The binder, an antibody Fv, covers a patch of strands and loops on a calycin-like domain-containing protein from Clostridia. The patch is rich in acidic side chains, mixed with hydrophobic and a few basic ones.

Target sequence: MNKKAIIAVNSTVLNDEEDLISVVTPGDFCEIEDGFKVQYDETELSGMKGTKTTIIIRKDSFDLIREGTTETKMEFVKNKRTVSMYKTPYGVMDLEIDTIRLNIDVSEDGGSINTIYILEIGEQPALKTNLNIDIKVQ

Starting Fv: VH: QVQLVQSGAEVKKPGASVKVSCKASGYTFINHFIHWVRQAPGQGLEWMGYIDPEFGYTKYNEKFKGKATMTSDTSASTAYMELSSLRSDDTAVYYCARRRGRSVGLAYWGQGTTVTVSS VL: DIVMTQSPSTLSASVGDRVTITCKASQSIGDKYAWYQQKPGKAPKLLISDGGTLQSGVPSRFSGSGSGTEFTLTISSLQPDDFATYFCQQTRKGTITFGQGTKLEIK

Here is the predicted structure of the unmutated complex.
């Protein structure tokens, strides 16, 4: 059964105090066989207008899936390096994630995810990111 | 004023180990990675890796895996790089360095630590 | 691994000359590069970063340009203080690769 929820996403790139992204958006929250699913539409505030974001939440991992104008699947598994594809209009890049900290506290009434991870993509330095996702069921 | 101050020169015999220190000041130590760069006599620069002092996360250039071990002590605002099983070709100047913000370049450098390995 | 090739390895020039040092990457690197100056017995000094951004305190006679697989450092009018070794750098997936260096010598 889908519940209406307010999804708050706060992302800070550590080592750069000016790179804070904070988005609050309505979305859908439901229980699935092995966890929970969140779904919401991205806006111009996130720079991904035309993208639908799906978060698949398990006991000790979550996936952040984007489809539409941006296409990627980010897999977060505590203390594990994951590799996925990041599709752009100009090609496909490998996206590598090292999940350093992962705390998932989500129930049928909502909850929170906190993760600290290292992102490695393209011609970038390693980007340490603190990501908080809060799910408030309406 | 960001400063990185390294430990003094070391003379070692083959088979020994050495631990170089890099004391940081003028910024919040855990907010920035510390990179290590080596320069053999008359040679170019070689990136060895970095450490995230907040969590102890490290990334090594594959060439230096098993040779170098990077650690840190957050209470002392100090990064360390240990070289094991020293050989004569480990003779070099070793630098610690830090980026500025999101810039790709290493803006802040220690003065370098000369490690000499000789029989 | 990305291979960075600097040319020339040694460059002889006179005060007042315009000099250009080139780095080539084995794969396209966009505009995310850096240039360093190093004098004997001293740590490298960052001159240029992030697609040609001149670092604070670096004279305006230094400039960087280029994209794709090739980028350059130019000194528009060489001064006595500019005789040093120069290194290029690129970054990919959190790793750093340096060029082998160019020694700029007085003619």
């Amino acid at each position: 059964m889908n519940k209406k929820a307010i999804i708050a996403v706060n992302s800070t790139v550590l080592n750069d105090e000016e790179d804070l992204i904070s988005v609050v958006t309505p979305g859908d929250f439901c229980e699935i066989e092995d966890g929970f699913k969140v779904q919401y539409d991205e806006t111009e505030l996130s720079g991904m207008k035309g993208t639908k974001t799906t978060i698949i939440i398990r006991k000790d991992s979550f996936d952040l899936i984007r489809e539409g104008t941006t296409e990627t699947k980010m897999e977060f598994v505590k203390n594990k390096r994951t590799v996925s594809m990041y599709k752009t209009p100009y090609g496909v890049m490998d996206l590598e994630i090292d999940t350093i900290r992962l705390n998932i506290d989500v129930s049928e009434d909502g909850g929170s995810i906190n993760t600290i991870y290292i992102l490695e993509i393209g011609e970038q330095p390693a980007l340490k990111t603190n990501l908080n996702i809060d799910i408030k069921v309406q | 004023q960001v400063q990185l101050v390294q430990s003094g020169a070391e003379v070692k015999k083959p088979g020994a180990s050495v631990k170089v220190s890099c004391k940081a000041s003028g910024y919040t130590f855990i907010n920035h990675f510390i990179h290590w760069v080596r320069q053999a006599p008359g040679q170019g620069l070689e990136w060895m890796g970095y450490i995230d002092p907040e969590f102890g996360y490290t990334k090594y250039n594959e060439k230096f895996k098993g040779k170098a071990t990077m650690t840190s002590d957050t209470s002392a605002s100090t990064a360390y790089m240990e070289l094991s099983s020293l050989r004569s070709d480990d003779t070099a100047v070793y630098y610690c360095a830090r980026r500025r913000g999101r810039s790709v370049g290493l803006a802040y450098w220690g003065q370098g630590t000369t490690v000499t390995v000789s029989s | 691994d990305i291979v960075m090739t600097q040319s020339p390895s040694t460059l002889s020039a006179s005060v007042g000359d315009r000099v250009t040092i080139t780095c080539k990457a084995s794969q396209s690197i966009g505009d995310k590069y850096a240039w360093y100056q190093q004098k004997p017995g001293k740590a490298p000094k960052l001159l240029i970063s992030d697609g040609g951004t001149l670092q604070s305190g670096v004279p305006s006679r230094f400039s960087g340009s280029g994209s794709g697989t090739e980028f350059t450092l130019t000194i528009s009018s060489l001064q006595p203080d500019d005789f040093a070794t120069y290194f290029c750098q690129q970054t990919r997936k959190g790793t750093i690769t340096f060029g082998q260096g160019t020694k700029l010598e007085i003619k």

All structures and binding effects here are computed, and none is measured. Numbering is sequential along each chain and follows no antibody scheme. Each candidate is made from, and compared with, the reference: the best design so far.

## Candidate 1

Q: Heavy-chain Gly101 grazes target Asn15. Light-chain Lys93 salt-bridges target Glu96, lies against Glu120 and Ile121, and makes backbone hydrogen bonds with Gly122 and Gln124. Can I order leucine in place of Gly101 and tyrosine in place of Lys93 without worrying about losing binding?

A: No, predicted binding drops sharply, and the reference stays. No reliable bound structure emerges, so contacts cannot show which swap is responsible.

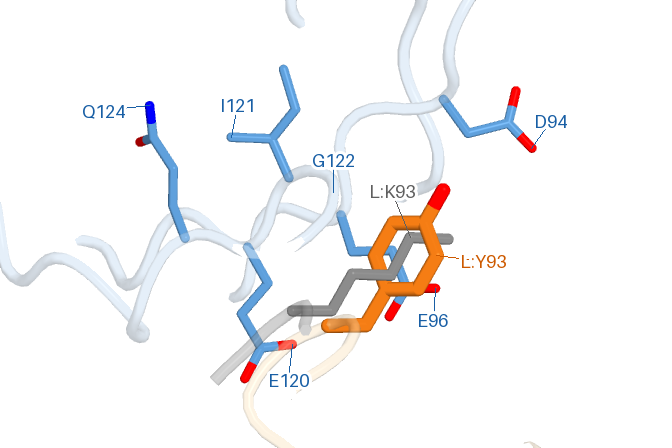
Tyrosine (orange) in place of light-chain Lys93 (gray), with target residues including Glu96, Glu120 and Ile121 (blue). In every panel, a dashed line is a polar contact in that particular model; the discussion ignores those that don't recur across predictions.

## Candidate 2

Q: Heavy-chain Arg100 has no stable target contact, light-chain Thr91 rests on target Pro125, and light-chain Lys93 pairs with target Glu96. How does binding fare with glutamine in place of Arg100, glycine in place of Thr91 and leucine in place of Lys93?

A: Predicted binding is severely impaired, and the swaps are dropped. The complex cannot be modelled with confidence. Glycine may loosen the light chain's third binding loop, CDR-L3.

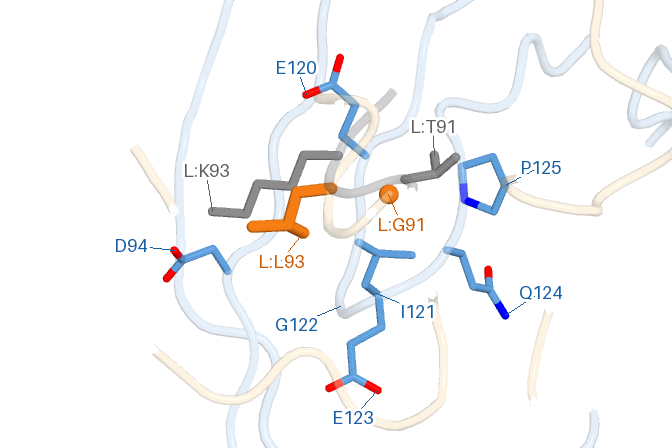
Light-chain Leu93 and Gly91 in place of lysine and threonine, near target Glu120, Ile121 and Pro125.

## Candidate 3

Q: Heavy-chain Phe33 leans on target Lys128, heavy-chain Gly101 skims target Asn15, and light-chain Arg92 salt-bridges target Glu123. Do tyrosine in place of Phe33, proline in place of Gly101 and glutamine in place of Arg92 make a weaker binder?

A: Yes, far weaker by prediction, so the reference stands. The new contacts are uncertain, though proline could distort the heavy chain's third binding loop.

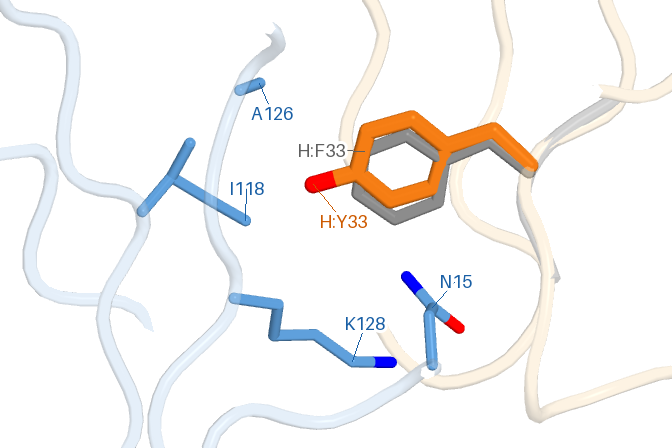
Tyrosine in place of heavy-chain Phe33, overlaid on the reference pose near target Asn15 and Lys128.

## Candidate 4

Q: Heavy-chain Asn31 and His32 brush target Asn15, while light-chain Gly94 bonds backbone to backbone with target Gln124. Can I safely order tyrosine in place of Asn31, phenylalanine in place of His32 and serine in place of Gly94?

A: No, binding is expected to fall steeply, and nothing is kept. Without a dependable structure, crowding by the rings cannot be distinguished from disturbance by serine.

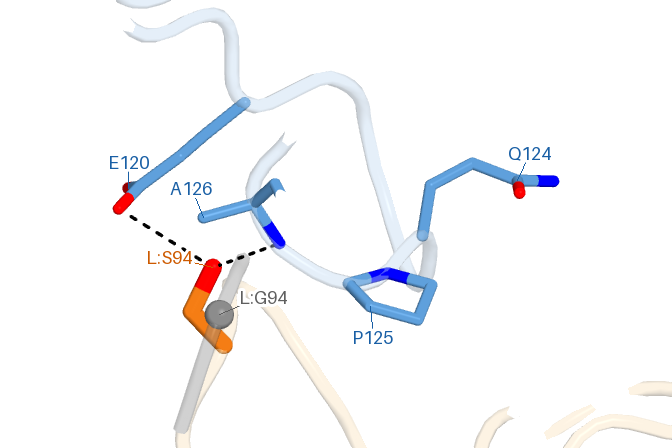
Serine in place of light-chain Gly94, near target Glu120, Gln124 and Ala126.

## Candidate 5

Q: Heavy-chain Glu54 and light-chain Arg92 salt-bridge target Lys128 and Glu123 respectively, and light-chain Gly94 hydrogen-bonds target Gln124. What happens with methionine in place of Glu54, leucine in place of Arg92 and phenylalanine in place of Gly94?

A: Computed binding is greatly impaired, and the reference remains. The binder's placement is unresolved, but removing two charge pairs while adding a bulky ring is plausibly costly.

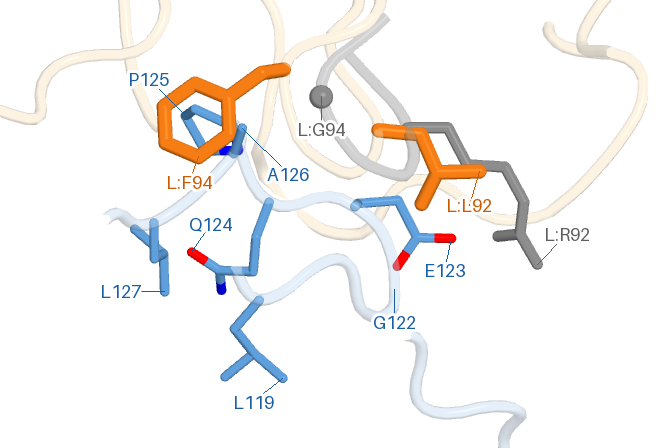
Light-chain Phe94 and Leu92 in place of glycine and arginine, overlaid on the reference pose near target Glu123 and Gln124.

## Candidate 6

Q: Heavy-chain Arg102 salt-bridges target Asp16 and Asp19, and light-chain Ile29 just reaches target Glu123. Does tyrosine in place of each weaken the binder?

A: Yes, predicted binding is much weaker, and both swaps are discarded. No trustworthy complex results. Losing arginine's charge beside two aspartates is a likely cause, though that swap is not tested alone.

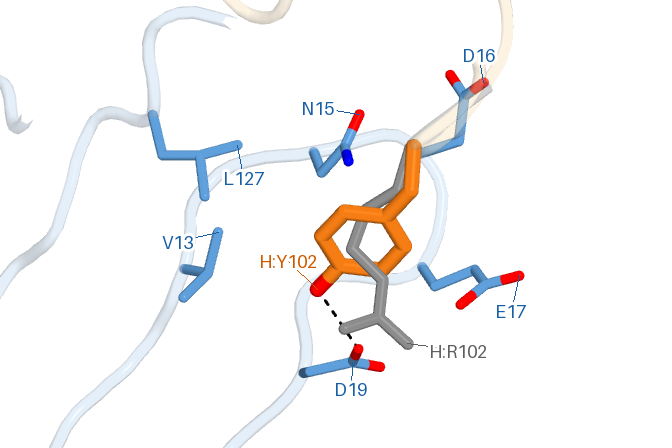
Tyrosine in place of heavy-chain Arg102, near target Asp16, Glu17 and Asp19.

## Candidate 7

Q: Heavy-chain Phe33 touches target Lys128, light-chain Ile29 grazes target Glu123, and light-chain Lys93 pairs with target Glu96. Can I order tyrosine in place of both Phe33 and Lys93, plus asparagine in place of Ile29, without risking binding?

A: No, a large loss is predicted, and the reference holds. The contacts are too uncertain to read. Both tyrosines also appear in earlier losing candidates, which casts suspicion on each.

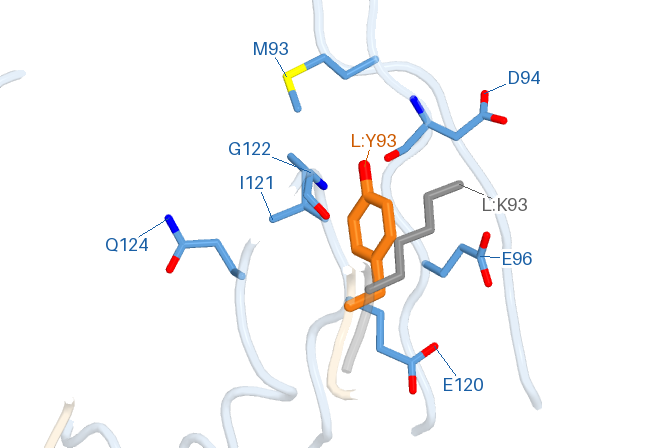
Tyrosine in place of light-chain Lys93, overlaid on the reference pose near target Asp94, Glu96 and Ile121.

## Candidate 8

Q: Heavy-chain Glu54 pairs with target Lys128, and light-chain Gly94 bonds to the backbone of target Gln124. How would you characterise binding with tryptophan in place of Glu54 and tyrosine in place of Gly94?

A: It is heavily impaired in the prediction, so neither swap survives. No clear binding arrangement is found. The lost salt bridge or a ring crowding CDR-L3 could be responsible.

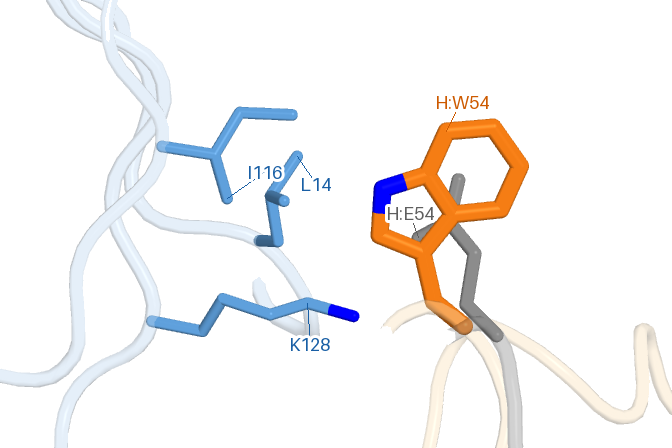
Tryptophan in place of heavy-chain Glu54, overlaid on the reference pose near target Leu14, Ile116 and Lys128.

## Candidate 9

Q: Light-chain Gly30 makes no lasting contact, while light-chain Arg92 and Lys93 salt-bridge target Glu123 and Glu96 respectively. Do asparagine in place of Gly30, tyrosine in place of Arg92 and leucine in place of Lys93 make a weaker binder?

A: No, a stronger one is predicted, and it becomes the reference. The backbone of light-chain Asn30 hydrogen-bonds target Glu123. Light-chain Tyr92 hydrogen-bonds target Asp94 and covers Gly122 and Glu123. Light-chain Leu93 nestles against target Asp94, Leu95, Glu120 and Ile121, keeping the backbone bond to Gly122. Heavy-chain Lys59 takes over the salt bridge to target Glu96, while light-chain Gly94 loses its backbone bond.

Broader packing may outweigh the lost charges. Leucine also appears in candidate 2, so its value probably depends on the accompanying swaps.

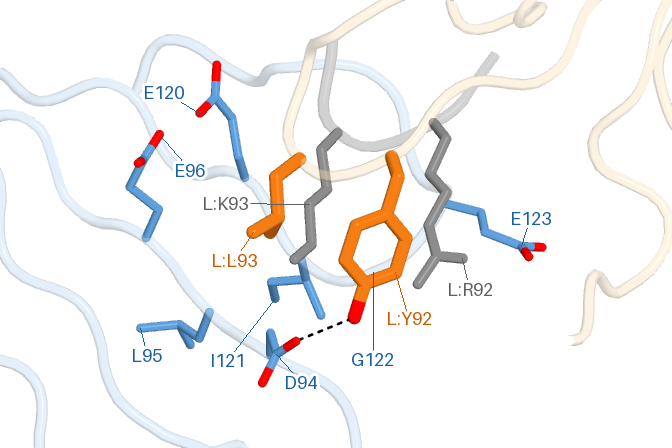
Light-chain Leu93 and Tyr92 in place of lysine and arginine, near target Asp94, Leu95, Ile121 and Gly122.

## Candidate 10

Q: Light-chain Ile29 now rests on target Glu123, and light-chain Asp31 has no steady partner on the target. Can I order lysine in place of Ile29 and leucine in place of Asp31 without losing binding?

A: Yes, binding is predicted to improve, and both swaps carry forward. Each new residue hydrogen-bonds target Glu123 through its own backbone, and heavy-chain Asn31 and His32 gain hydrogen bonds to target Asp16. The benefit may come from loop positioning and a less negative charge near an acidic surface.

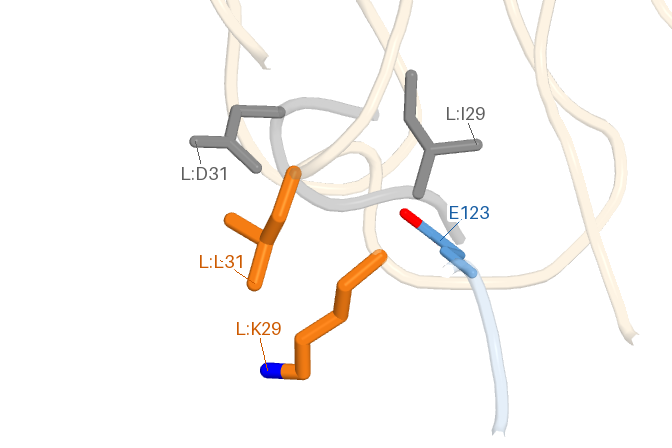
Light-chain Lys29 and Leu31 in place of isoleucine and aspartate, beside target Glu123.

## Candidate 11

Q: Heavy-chain Phe33 contacts target Asn15, Ile118 and Lys128. Heavy-chain Tyr57 hydrogen-bonds target Arg81 and Asp98, and light-chain Tyr92 bonds to target Asp94. What is the outcome of leucine in place of Phe33, arginine in place of Tyr57 and aspartate in place of Tyr92?

A: Predicted binding is about unchanged, so the reference stays. Heavy-chain Arg57 salt-bridges target Asp98 and bonds to the backbone of target Asn79, but heavy-chain Leu33 and light-chain Asp92 hardly reach the target. Gains and losses may cancel.

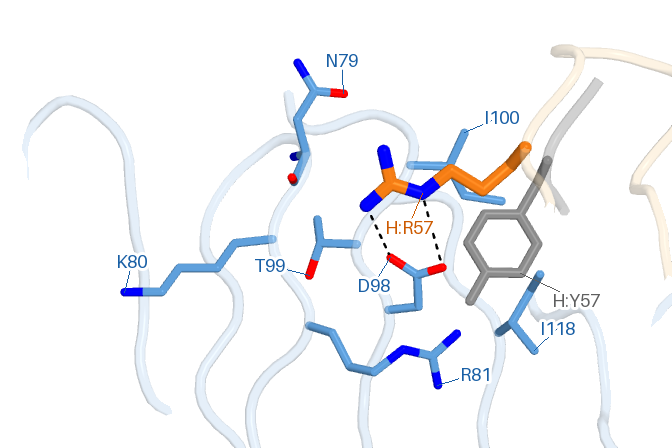
Arginine in place of heavy-chain Tyr57, near target Asn79, Arg81 and Asp98.

## Candidate 12

Q: Heavy-chain Phe55 lies across target Ile100, Arg101, Ile116 and Lys128, while light-chain Gly94 only brushes target Glu120 and Gln124. Do aspartate in place of Phe55 and alanine in place of Gly94 weaken the binder?

A: No, computed binding is stronger, and this is the new reference. Heavy-chain Asp55 joins its neighbours Asp52 and Glu54 in salt-bridging target Lys128. Light-chain Ala94 fits against target Glu120 and Ala126. Either swap may supply the gain. Alanine may fill a space too small for a ring, although the earlier swaps there, serine included, belong to a different loop context.

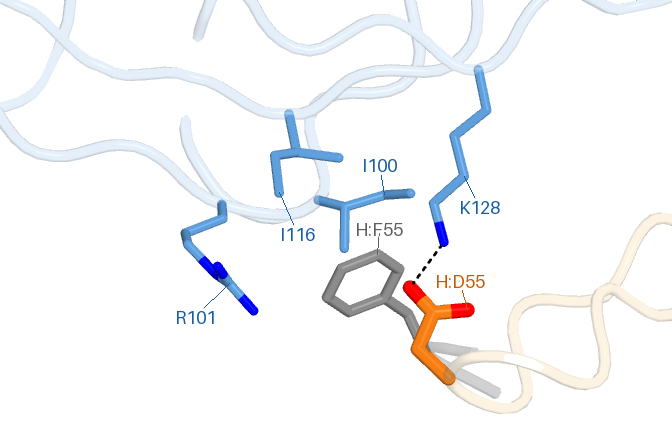
Aspartate in place of heavy-chain Phe55, near target Ile100, Arg101, Ile116 and Lys128.

## Candidate 13

Q: Light-chain Asn30 touches target Glu123, light-chain Thr91 skims the same target loop, and light-chain Leu93 sits against target Asp94, Glu96, Glu120 and Ile121. Can I safely order glutamate in place of Asn30, arginine in place of Thr91 and tyrosine in place of Leu93?

A: No, predicted binding plunges, and the swaps are rejected. The bound structure is unreliable. Glutamate may repel target Glu123, and tyrosine again accompanies a loss at this position, perhaps through poor fit.

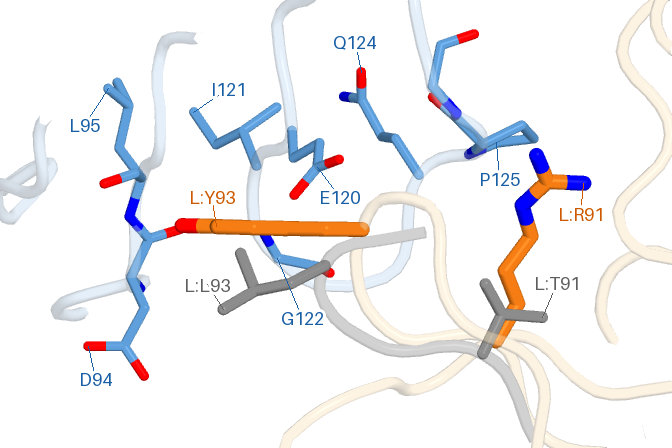
Light-chain Tyr93 and Arg91 in place of leucine and threonine, overlaid on the reference pose near target Asp94, Ile121 and Pro125.

## Candidate 14

Q: Heavy-chain Asp55 pairs with target Lys128, and heavy-chain Tyr57 hydrogen-bonds target Arg81 and Asp98 while covering Ile100 and Ile118. How does binding fare with phenylalanine in place of Asp55 and histidine in place of Tyr57?

A: Modelled binding is greatly impaired, and the reference is retained. Heavy-chain Phe55 regains its old packing at the cost of the salt bridge. Heavy-chain His57 keeps tyrosine's contacts except the bond to target Arg81, and heavy-chain Asn31 and His32 lose their bonds to target Asp16. These polar losses may add up, though they do not clearly explain so large a drop.

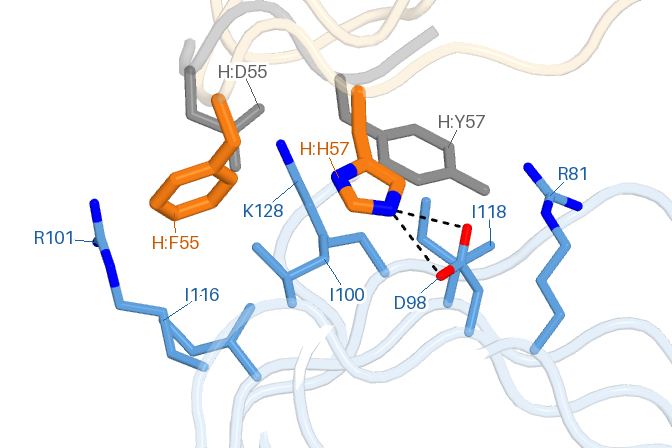
Heavy-chain His57 and Phe55 in place of tyrosine and aspartate, near target Arg81, Asp98 and Lys128.

## What this target wants

Candidate 12 is the best design, predicted to bind far better than the start. It carries heavy-chain Asp55 and light-chain Lys29, Asn30, Leu31, Tyr92, Leu93 and Ala94.

Final Fv: VH: QVQLVQSGAEVKKPGASVKVSCKASGYTFINHFIHWVRQAPGQGLEWMGYIDPEDGYTKYNEKFKGKATMTSDTSASTAYMELSSLRSDDTAVYYCARRRGRSVGLAYWGQGTTVTVSS VL: DIVMTQSPSTLSASVGDRVTITCKASQSKNLKYAWYQQKPGKAPKLLISDGGTLQSGVPSRFSGSGSGTEFTLTISSLQPDDFATYFCQQTYLATITFGQGTKLEIK

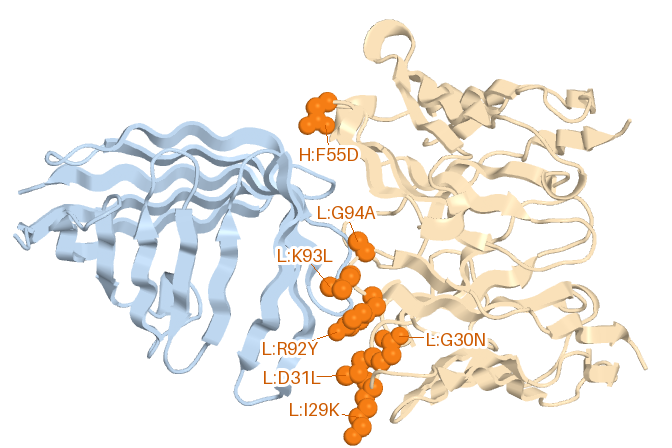
The final complex, with the target pale blue, the binder pale orange and side chains that differ from the start as orange spheres.

On the heavy chain, the predictions favor acidic residues at 52, 54 and 55 around target Lys128, tyrosine at 57 by target Arg81 and Asp98, and positive charges at 59 and 102 facing target Glu120 and Asp19. Heavy-chain Asn31 and His32 hold target Asp16, while heavy-chain Arg99 and Val104 cover target Pro125.

On the light chain, they favor tyrosine at 92 to hydrogen-bond target Asp94, an aliphatic side chain at 93 against target Ile121, a small alanine at 94, and backbone near 31 positioned to meet target Glu123.

They disfavor combinations with aromatic rings at light-chain 93 or 94, replacement of heavy-chain Gly101, or loss of charge at heavy-chain 54, 55 or 102. Every candidate combines several swaps, so each single-position preference remains an inference.